The target is cytochrome c from Alloacidobacterium: MMNCLRMFTVPRNLMIAALGALVFLTAGPAARSQTAPSTDAAGTFKSKCAVCHGADGAGTALGTRMHAPDLRSKEVQDQTPEALTKVITSGKNNMPAFGNRLDKDQIQKLVDYVKTLHTDSGAK

The starting nanobody, numbered sequentially along its chain like the target: QVQLVESGGGLVQAGGSLRLSCAASRSDVIVLLMGWYRQAPGKQRELVADILANGDAGYADSVKGRFTIARDNAKNTAYLQMNSLKPEDTAVYYCNAHILDDIYESLWGQGTQVTVSS

The two are predicted to dock like this:
Amino acid sequence: MMNCLRMFTVPRNLMIAALGALVFLTAGPAARSQTAPSTDAAGTFKSKCAVCHGADGAGTALGTRMHAPDLRSKEVQDQTPEALTKVITSGKNNMPAFGNRLDKDQIQKLVDYVKTLHTDSGAK
Amino acid sequence: QVQLVESGGGLVQAGGSLRLSCAASRSDVIVLLMGWYRQAPGKQRELVADILANGDAGYADSVKGRFTIARDNAKNTAYLQMNSLKPEDTAVYYCNAHILDDIYESLWGQGTQVTVSS
């Protein structure tokens, strides 16, 4: 039995391109800088702190196992910058000390970042 | 790069004992939590025991009173003492460690076979 090749159909919505210059955008290589540790406070928090504290400071399963406090809580947010600096530098309970891994400027920026984490942001 | 070095498995008679060890290959990293999971054939991997740097240990109900976990923080090494072994303890035992260096990693050992014959 004869196999019929059906007529070639042009796709629907074919526009007859009159003398339009169709410029195909060349996709250059998207070279993105992949820096595992970030130099800003948000990136440092994500890479070193969020595993226990969560990206929003609310905590994680690992942080709960380690008895980490909610960073957005009044208990944490009412602490002075100096008290938070001491905790990050020297450690406390199950939180490790970062004084040998981060310099003073990085720790100060982390303290400022932690102070931006408020419980009320999660409510509304 | 940190690796976990496991040892101590094998074949033992029911009622016997084994001691597993798991060492992080570097002592200059922060080990947040270390422990063991196990997986018997056809079963899901389950937590057996874990331990924090301060010695706070947790155990699965099925091993409480028979297994003891300890750690040596100077060597970044954990030990699982397994006493009064039962055929039901037969599994591959996987060390897990939560490591913080420049970045956080959850690392797994290659697994250690424990076989308890009746």
């Amino acid at each position: 039995m004869m196999n019929c090749l059906r007529m070639f159909t042009v796709p629907r919505n074919l526009m007859i391109a009159a003398l339009g210059a169709l410029v195909f955008l060349t996709a250059g290589p998207a070279a993105r800088s992949q820096t595992a540790p970030s130099t800003d406070a948000a990136g440092t928090f994500k890479s070193k702190c969020a595993v226990c504290h969560g990206a929003d400071g609310a905590g994680t399963a690992l942080g709960t196992r380690m008895h980490a406090p909610d960073l957005r809580s009044k208990e944490v947010q009412d602490q002075t910058p100096e008290a938070l600096t001491k905790v990050i530098t020297s450690g406390k309970n199950n939180m490790p000390a970062f004084g040998n891994r981060l310099d003073k400027d990085q720790i100060q920026k982390l303290v400022d970042y932690v102070k931006t984490l408020h419980t009320d942001s999660g409510a509304k | 790069q940190v690796q976990l070095v496991e040892s101590g498995g094998g074949l033992v008679q029911a009622g016997g004992s084994l001691r597993l060890s798991c060492a992080a290959s570097r002592s200059d990293v922060i080990v947040l939590l270390m422990g063991w999971y196990r997986q018997a054939p056809g079963k899901q991997r389950e937590l057996v025991a874990d331990i924090l740097a301060n010695g706070d240990a947790g155990y699965a109900d099925s091993v409480k009173g028979r297994f003891t976990i300890a750690r040596d923080n100077a060597k970044n090494t954990a030990y699982l003492q397994m006493n009064s072994l039962k055929p039901e303890d037969t599994a591959v035992y996987y060390c897990n460690a939560h490591i913080l260096d420049d970045i956080y990693e959850s690392l797994w050992g290659q697994g250690t076979q424990v076989t308890v014959s009746s």

All structures and binding effects here, however plausible, are computed predictions and have not been measured.

What is your best estimate: does the binder swap G58K, in CDR2, strengthen, weaken or preserve binding?

Result: It strengthens binding, by this prediction, and becomes the current lead. Glycine only grazes target R65, whereas lysine rests against it. The added packing probably outweighs any repulsion between their positive charges.

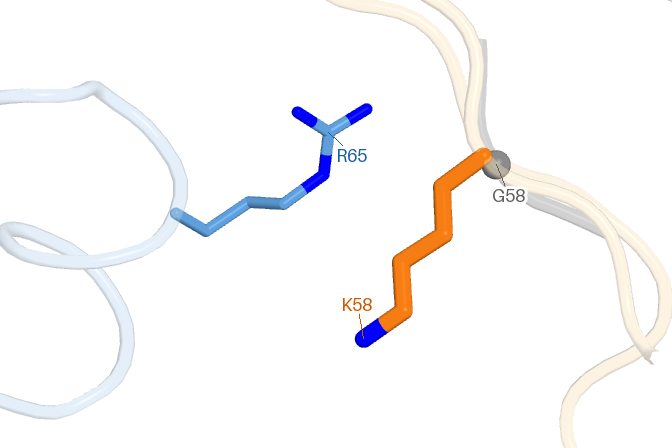
G58K beside target R65, with the old side chain gray, the new one orange and target residues blue. Each close-up shows one of several predicted models, with close polar atoms joined by dashes; only those that persist from model to model count as bonds in the text.

Suppose D50G/Y104W, in CDR2 and CDR3, were present. Would the current lead become a poorer binder?

Result: Yes, a far poorer one is predicted. Binder D50 forms a salt bridge with target R65, and binder Y104 lies against target V51 and L62. The variant cannot be placed reliably on the target, so neither swap can be singled out.

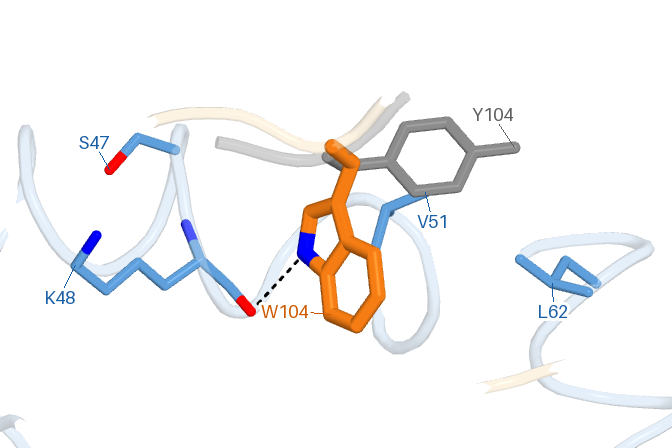
Y104W with target S47, K48, V51 and L62.

With K58R, is binding tightened or loosened?

Result: Seemingly neither, in the model. Arginine packs against target R65 as lysine does, but brings like charges close, and binder L52 loses touch with target N94. Lysine stays.

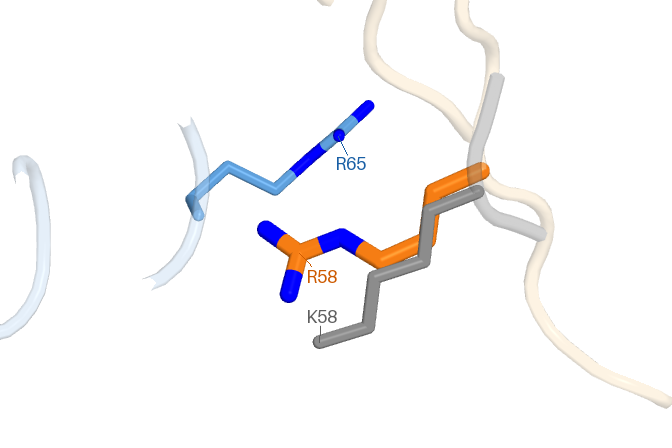
K58R with target R65.

Would the I103T variant, changed in CDR3, be a stronger or weaker candidate?

Result: Much weaker, the prediction suggests. Isoleucine only brushes target S47, and threonine finds no lasting contact. The binder shifts: its D28 loses a backbone hydrogen bond to target R101, while its L52 and Y104 leave target N94 and L62. This position may matter through loop shape.

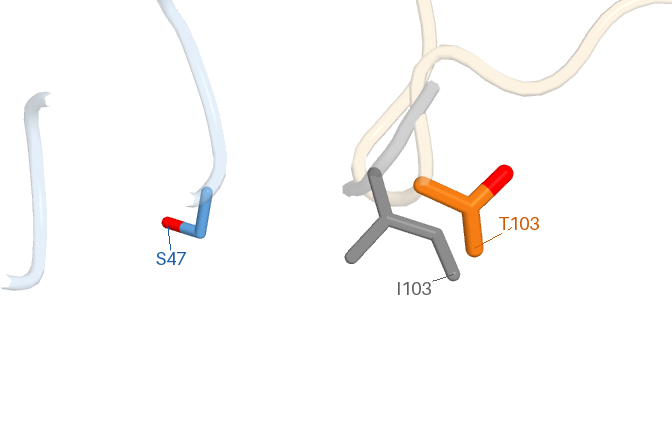
I103T with target S47.

If L52T, in CDR2, were the only difference from the current lead, would binding remain the same?

Result: No, it is predicted to increase, and the swap is kept. Leucine packs against target R65, M66 and N94; threonine retains the last two and hydrogen-bonds to N94. Binder L33, A53 and N54 also gain contacts with target M66, N94 and N93, respectively. A small polar side chain apparently seats this loop better.

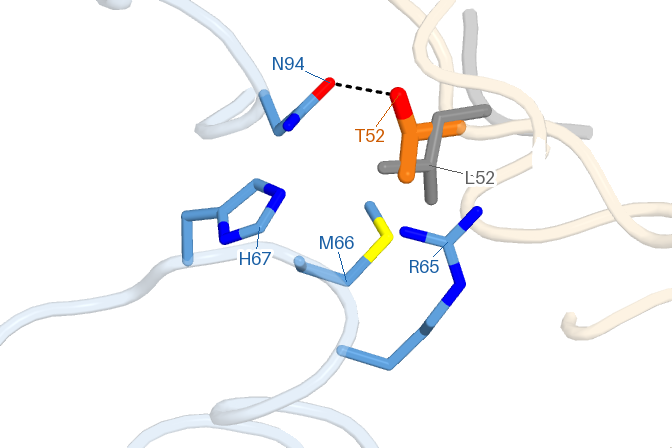
L52T with target R65, M66, H67 and N94.

By your estimate, does I30L/A57F, in CDR1 and CDR2, strengthen, weaken or preserve binding?

Result: It weakens binding, by this prediction. Residue 30 still lies against target P96 and R101, and residue 57 still skims target R65. Binder D101 gains a backbone hydrogen bond to target K48, but binder L32 and L33 leave target M66, and binder A53 loses its backbone bond to target N94. Those indirect losses may explain the decline.

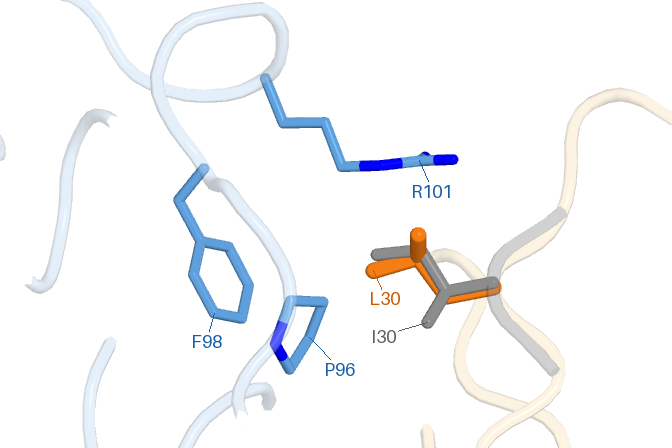
I30L with target P96, F98 and R101.

Suppose V29I, in CDR1, were present. Would the binder be poorer?

Result: No, it is predicted to be about as good, and valine stays. Both side chains hardly reach target R101, so the extra carbon seems to have little to do.

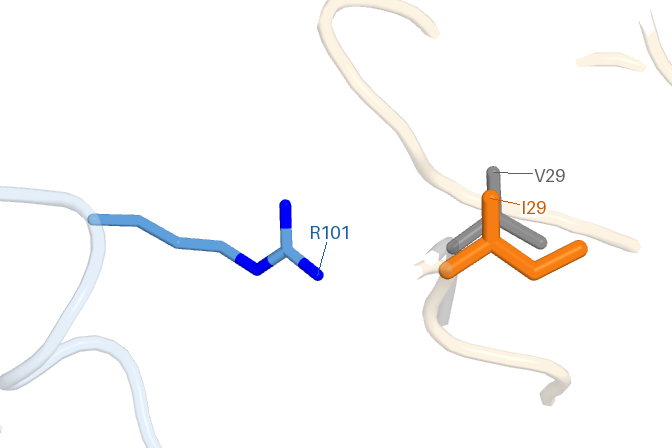
V29I with target R101.

With L32F/L100F, in CDR1 and CDR3, is binding tightened or loosened?

Result: Greatly loosened, by the look of the model. Residue 32 still meets target M66 and P96, while residue 100 keeps target K48 but trades target F98 for R101. Binder A53 loses its backbone bond to target N94. One or both rings may be too bulky for spaces that suit leucine.

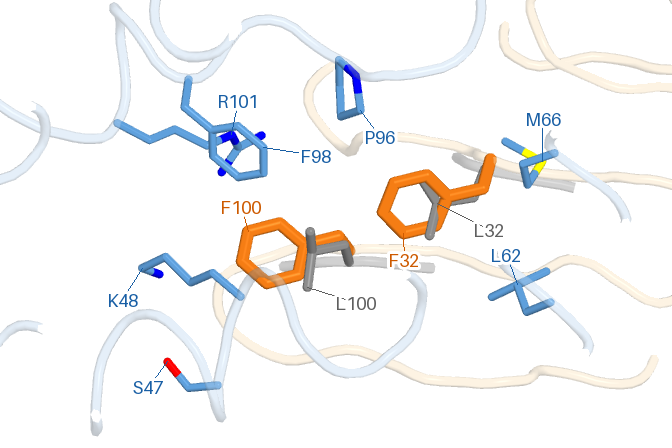
L32F/L100F with target K48, M66, P96, F98 and R101.

Would A53P/I103G, in CDR2 and CDR3, make a stronger or weaker candidate?

Result: Stronger, as predicted, and both swaps enter the current lead. Proline replaces alanine's backbone hydrogen bond to target N94 with packing against target M66 and N94. Glycine grazes target S47, where isoleucine now has no stable contact. Binder D101 gains a backbone bond to target K48, though binder L33 leaves M66. Proline may brace one loop while glycine relaxes the other, but their contributions cannot be separated.

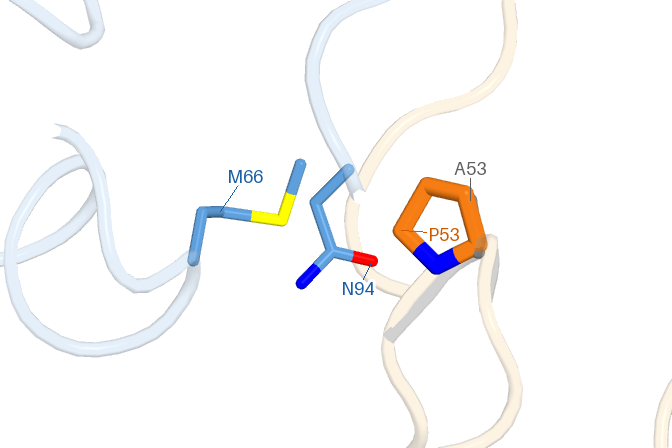
A53P with target M66 and N94.

If I51K/D102E, in CDR2 and CDR3, were the only differences, would binding remain the same?

Result: Yes, it is expected to stay about the same, so neither is kept. Residue 51 scarcely meets target R65 either way. Aspartate 102 skims target S47 and K48, and glutamate makes a backbone hydrogen bond to K48 without evident net benefit.

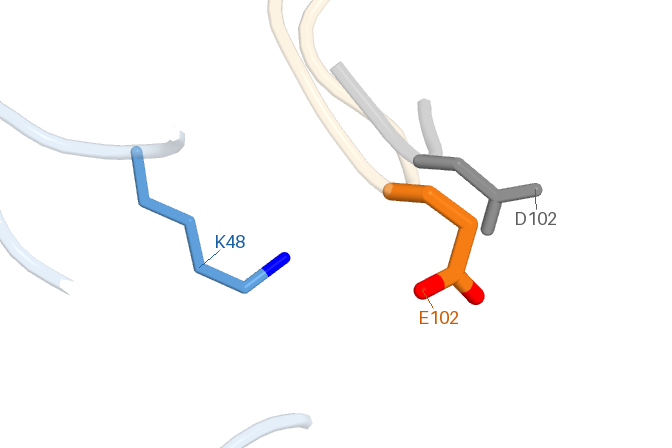
D102E with target K48.

Does I30T/L100P, in CDR1 and CDR3, strengthen, weaken or preserve binding, in your estimation?

Result: The computed binding weakens. Threonine keeps isoleucine's contact with target P96 and hydrogen-bonds to target R101 instead of packing against it. Proline abandons leucine's hold on target K48 and F98, merely brushing S47 and V51. Binder D101 gains a salt bridge to target R101, but binder D28 and D101 lose their backbone bonds. The new polar contacts apparently cannot repay these losses.

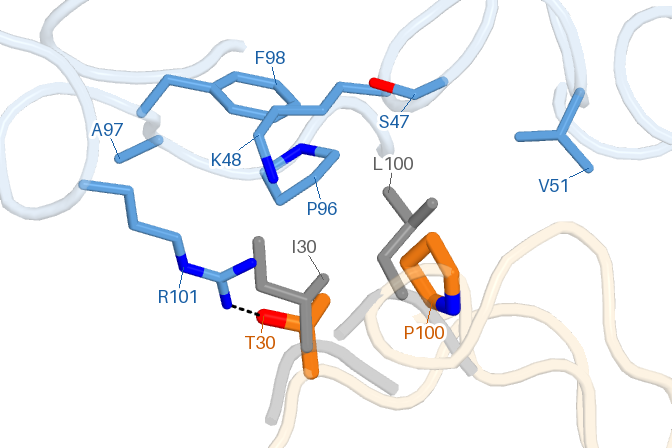
I30T/L100P with target K48, P96, F98 and R101.

Suppose Y104H were present. Would binding suffer?

Result: No, the model has it about as good as before. The smaller ring keeps target V51 and gives up target L62, suggesting that this second contact is dispensable. Tyrosine stays.

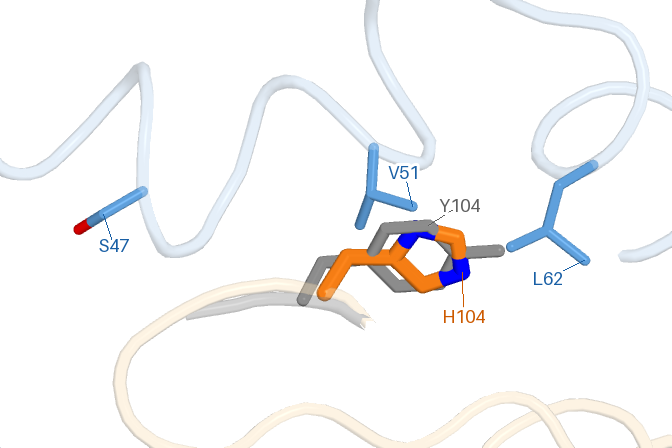
Y104H with target S47, V51 and L62.

With T52L/H98Y, in CDR2 and CDR3, is binding tightened or loosened?

Result: Sharply loosened, in the prediction. Tyrosine rests on target L62 as histidine does. Leucine keeps threonine's packing but lacks its hydrogen bond to target N94. Binder N54 trades a bond to N94 for one to target N93, and binder D56 loses its salt bridge and backbone bond to target R65. Threonine's earlier advantage makes leucine a suspect, but those D56 contacts coexist with leucine in the starting design, so the surrounding swaps may matter too.

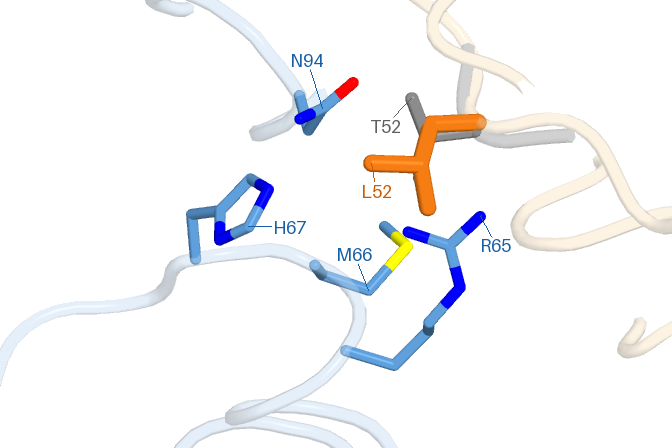
T52L with target R65, M66, H67 and N94.

Would the N54Q variant, changed in CDR2, be a stronger or weaker candidate?

Result: Neither; it seems equivalent in the model. The longer amide hydrogen-bonds to target N93 instead of N94 and stops packing against N94, while the backbone bond remains. One polar partner appears to serve as well as the other, and asparagine stays.

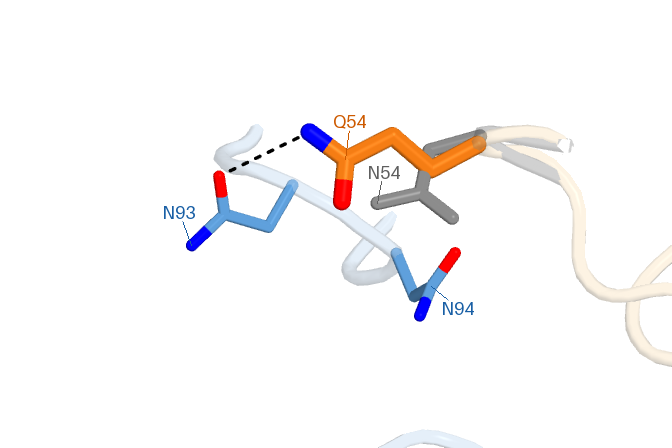
N54Q with target N93 and N94.

If D50T were the only difference, would binding remain the same?

Result: Yes, roughly the same binding is predicted, and aspartate stays. Threonine replaces the salt bridge and packing at target R65 with hydrogen bonds, one involving backbone. A negative charge therefore seems optional here when another polar group engages the arginine.

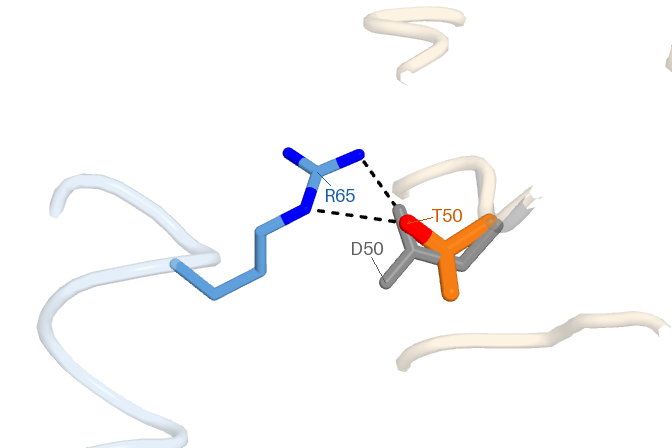
D50T with target R65.

What is your estimate for D102S: does it strengthen, weaken or preserve binding?

Result: It preserves binding, by this prediction, and is not adopted. Both residues only skim target S47 and K48, so the charge probably contributes little.

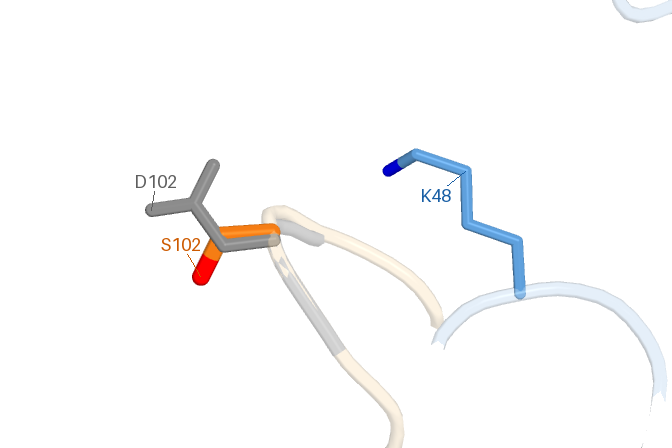
D102S with target K48.

Suppose T52Q were present. Would the binder become poorer?

Result: Yes, far poorer in the model. Glutamine keeps threonine's packing and hydrogen bond to target N94, even adding a bond to the backbone of target R65. Yet binder N54 loses a hydrogen bond to N94, and binder D56 loses its salt bridge and backbone bond to R65. The same losses accompany T52L/H98Y, suggesting that longer side chains displace their neighbors in this version of the loop.

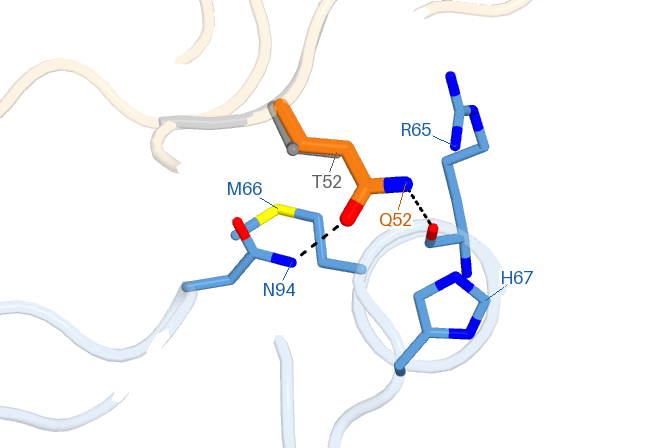
T52Q with target R65, M66, H67 and N94.

With L32K/L33I, both in CDR1, is binding tightened or loosened?

Result: Greatly loosened, going by the prediction. Lysine keeps target M66 but exchanges target P96 for C52, while isoleucine adds M66 to leucine's contacts with target L62 and R65. Binder T52 loses packing against target N94, and binder L100 and D101 let go of target K48. Placing a charge among nonpolar residues is a plausible cost, though neither swap is tested alone.

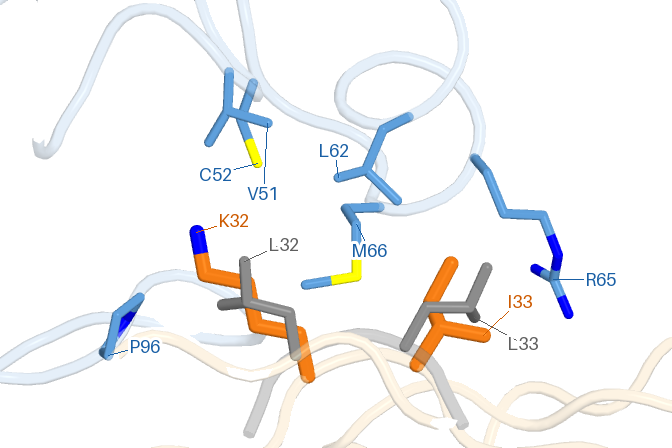
L32K/L33I with target C52, L62, R65, M66 and P96.

The best design overall carries L52T/A53P/G58K/I103G and is predicted to bind far better than the start, with a confidently modelled interface: QVQLVESGGGLVQAGGSLRLSCAASRSDVIVLLMGWYRQAPGKQRELVADITPNGDAKYADSVKGRFTIARDNAKNTAYLQMNSLKPEDTAVYYCNAHILDDGYESLWGQGTQVTVSS

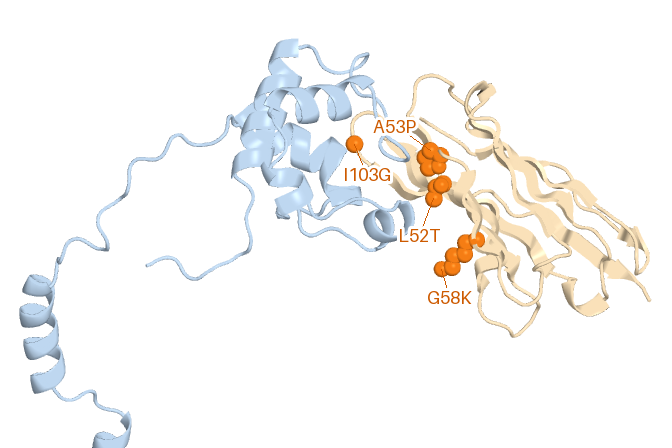
The final complex, with the target pale blue, the binder pale orange and side chains that differ from the start as orange spheres.

The predictions favor a CDR2 that surrounds target R65, with a hydrogen-bonding residue at binder position 50, aspartate at 56 and lysine at 58. Toward target M66, N93 and N94, they favor a small polar threonine at binder 52 and an amide at 54. Proline at 53 is favored together with glycine at 103.

Elsewhere, the favored design uses medium-sized aliphatic side chains: binder I30 and L32 against target P96, binder L33 against target L62 and R65, and binder L100 against target K48 and F98. Binder H98 meets target L62, and tyrosine or histidine at 104 covers target V51. Backbone hydrogen bonds link binder D28 to target R101 and binder D101 to target K48. Binder positions 29, 51 and 102 tolerate the swaps tried.

The predictions disfavor longer side chains at binder 52 and threonine at 103. From paired swaps only, they also caution against rings or charge at 32, phenylalanine or proline at 100, and combining glycine at 50 with tryptophan at 104. Above all, they favor new contacts that leave the neighboring ones largely intact.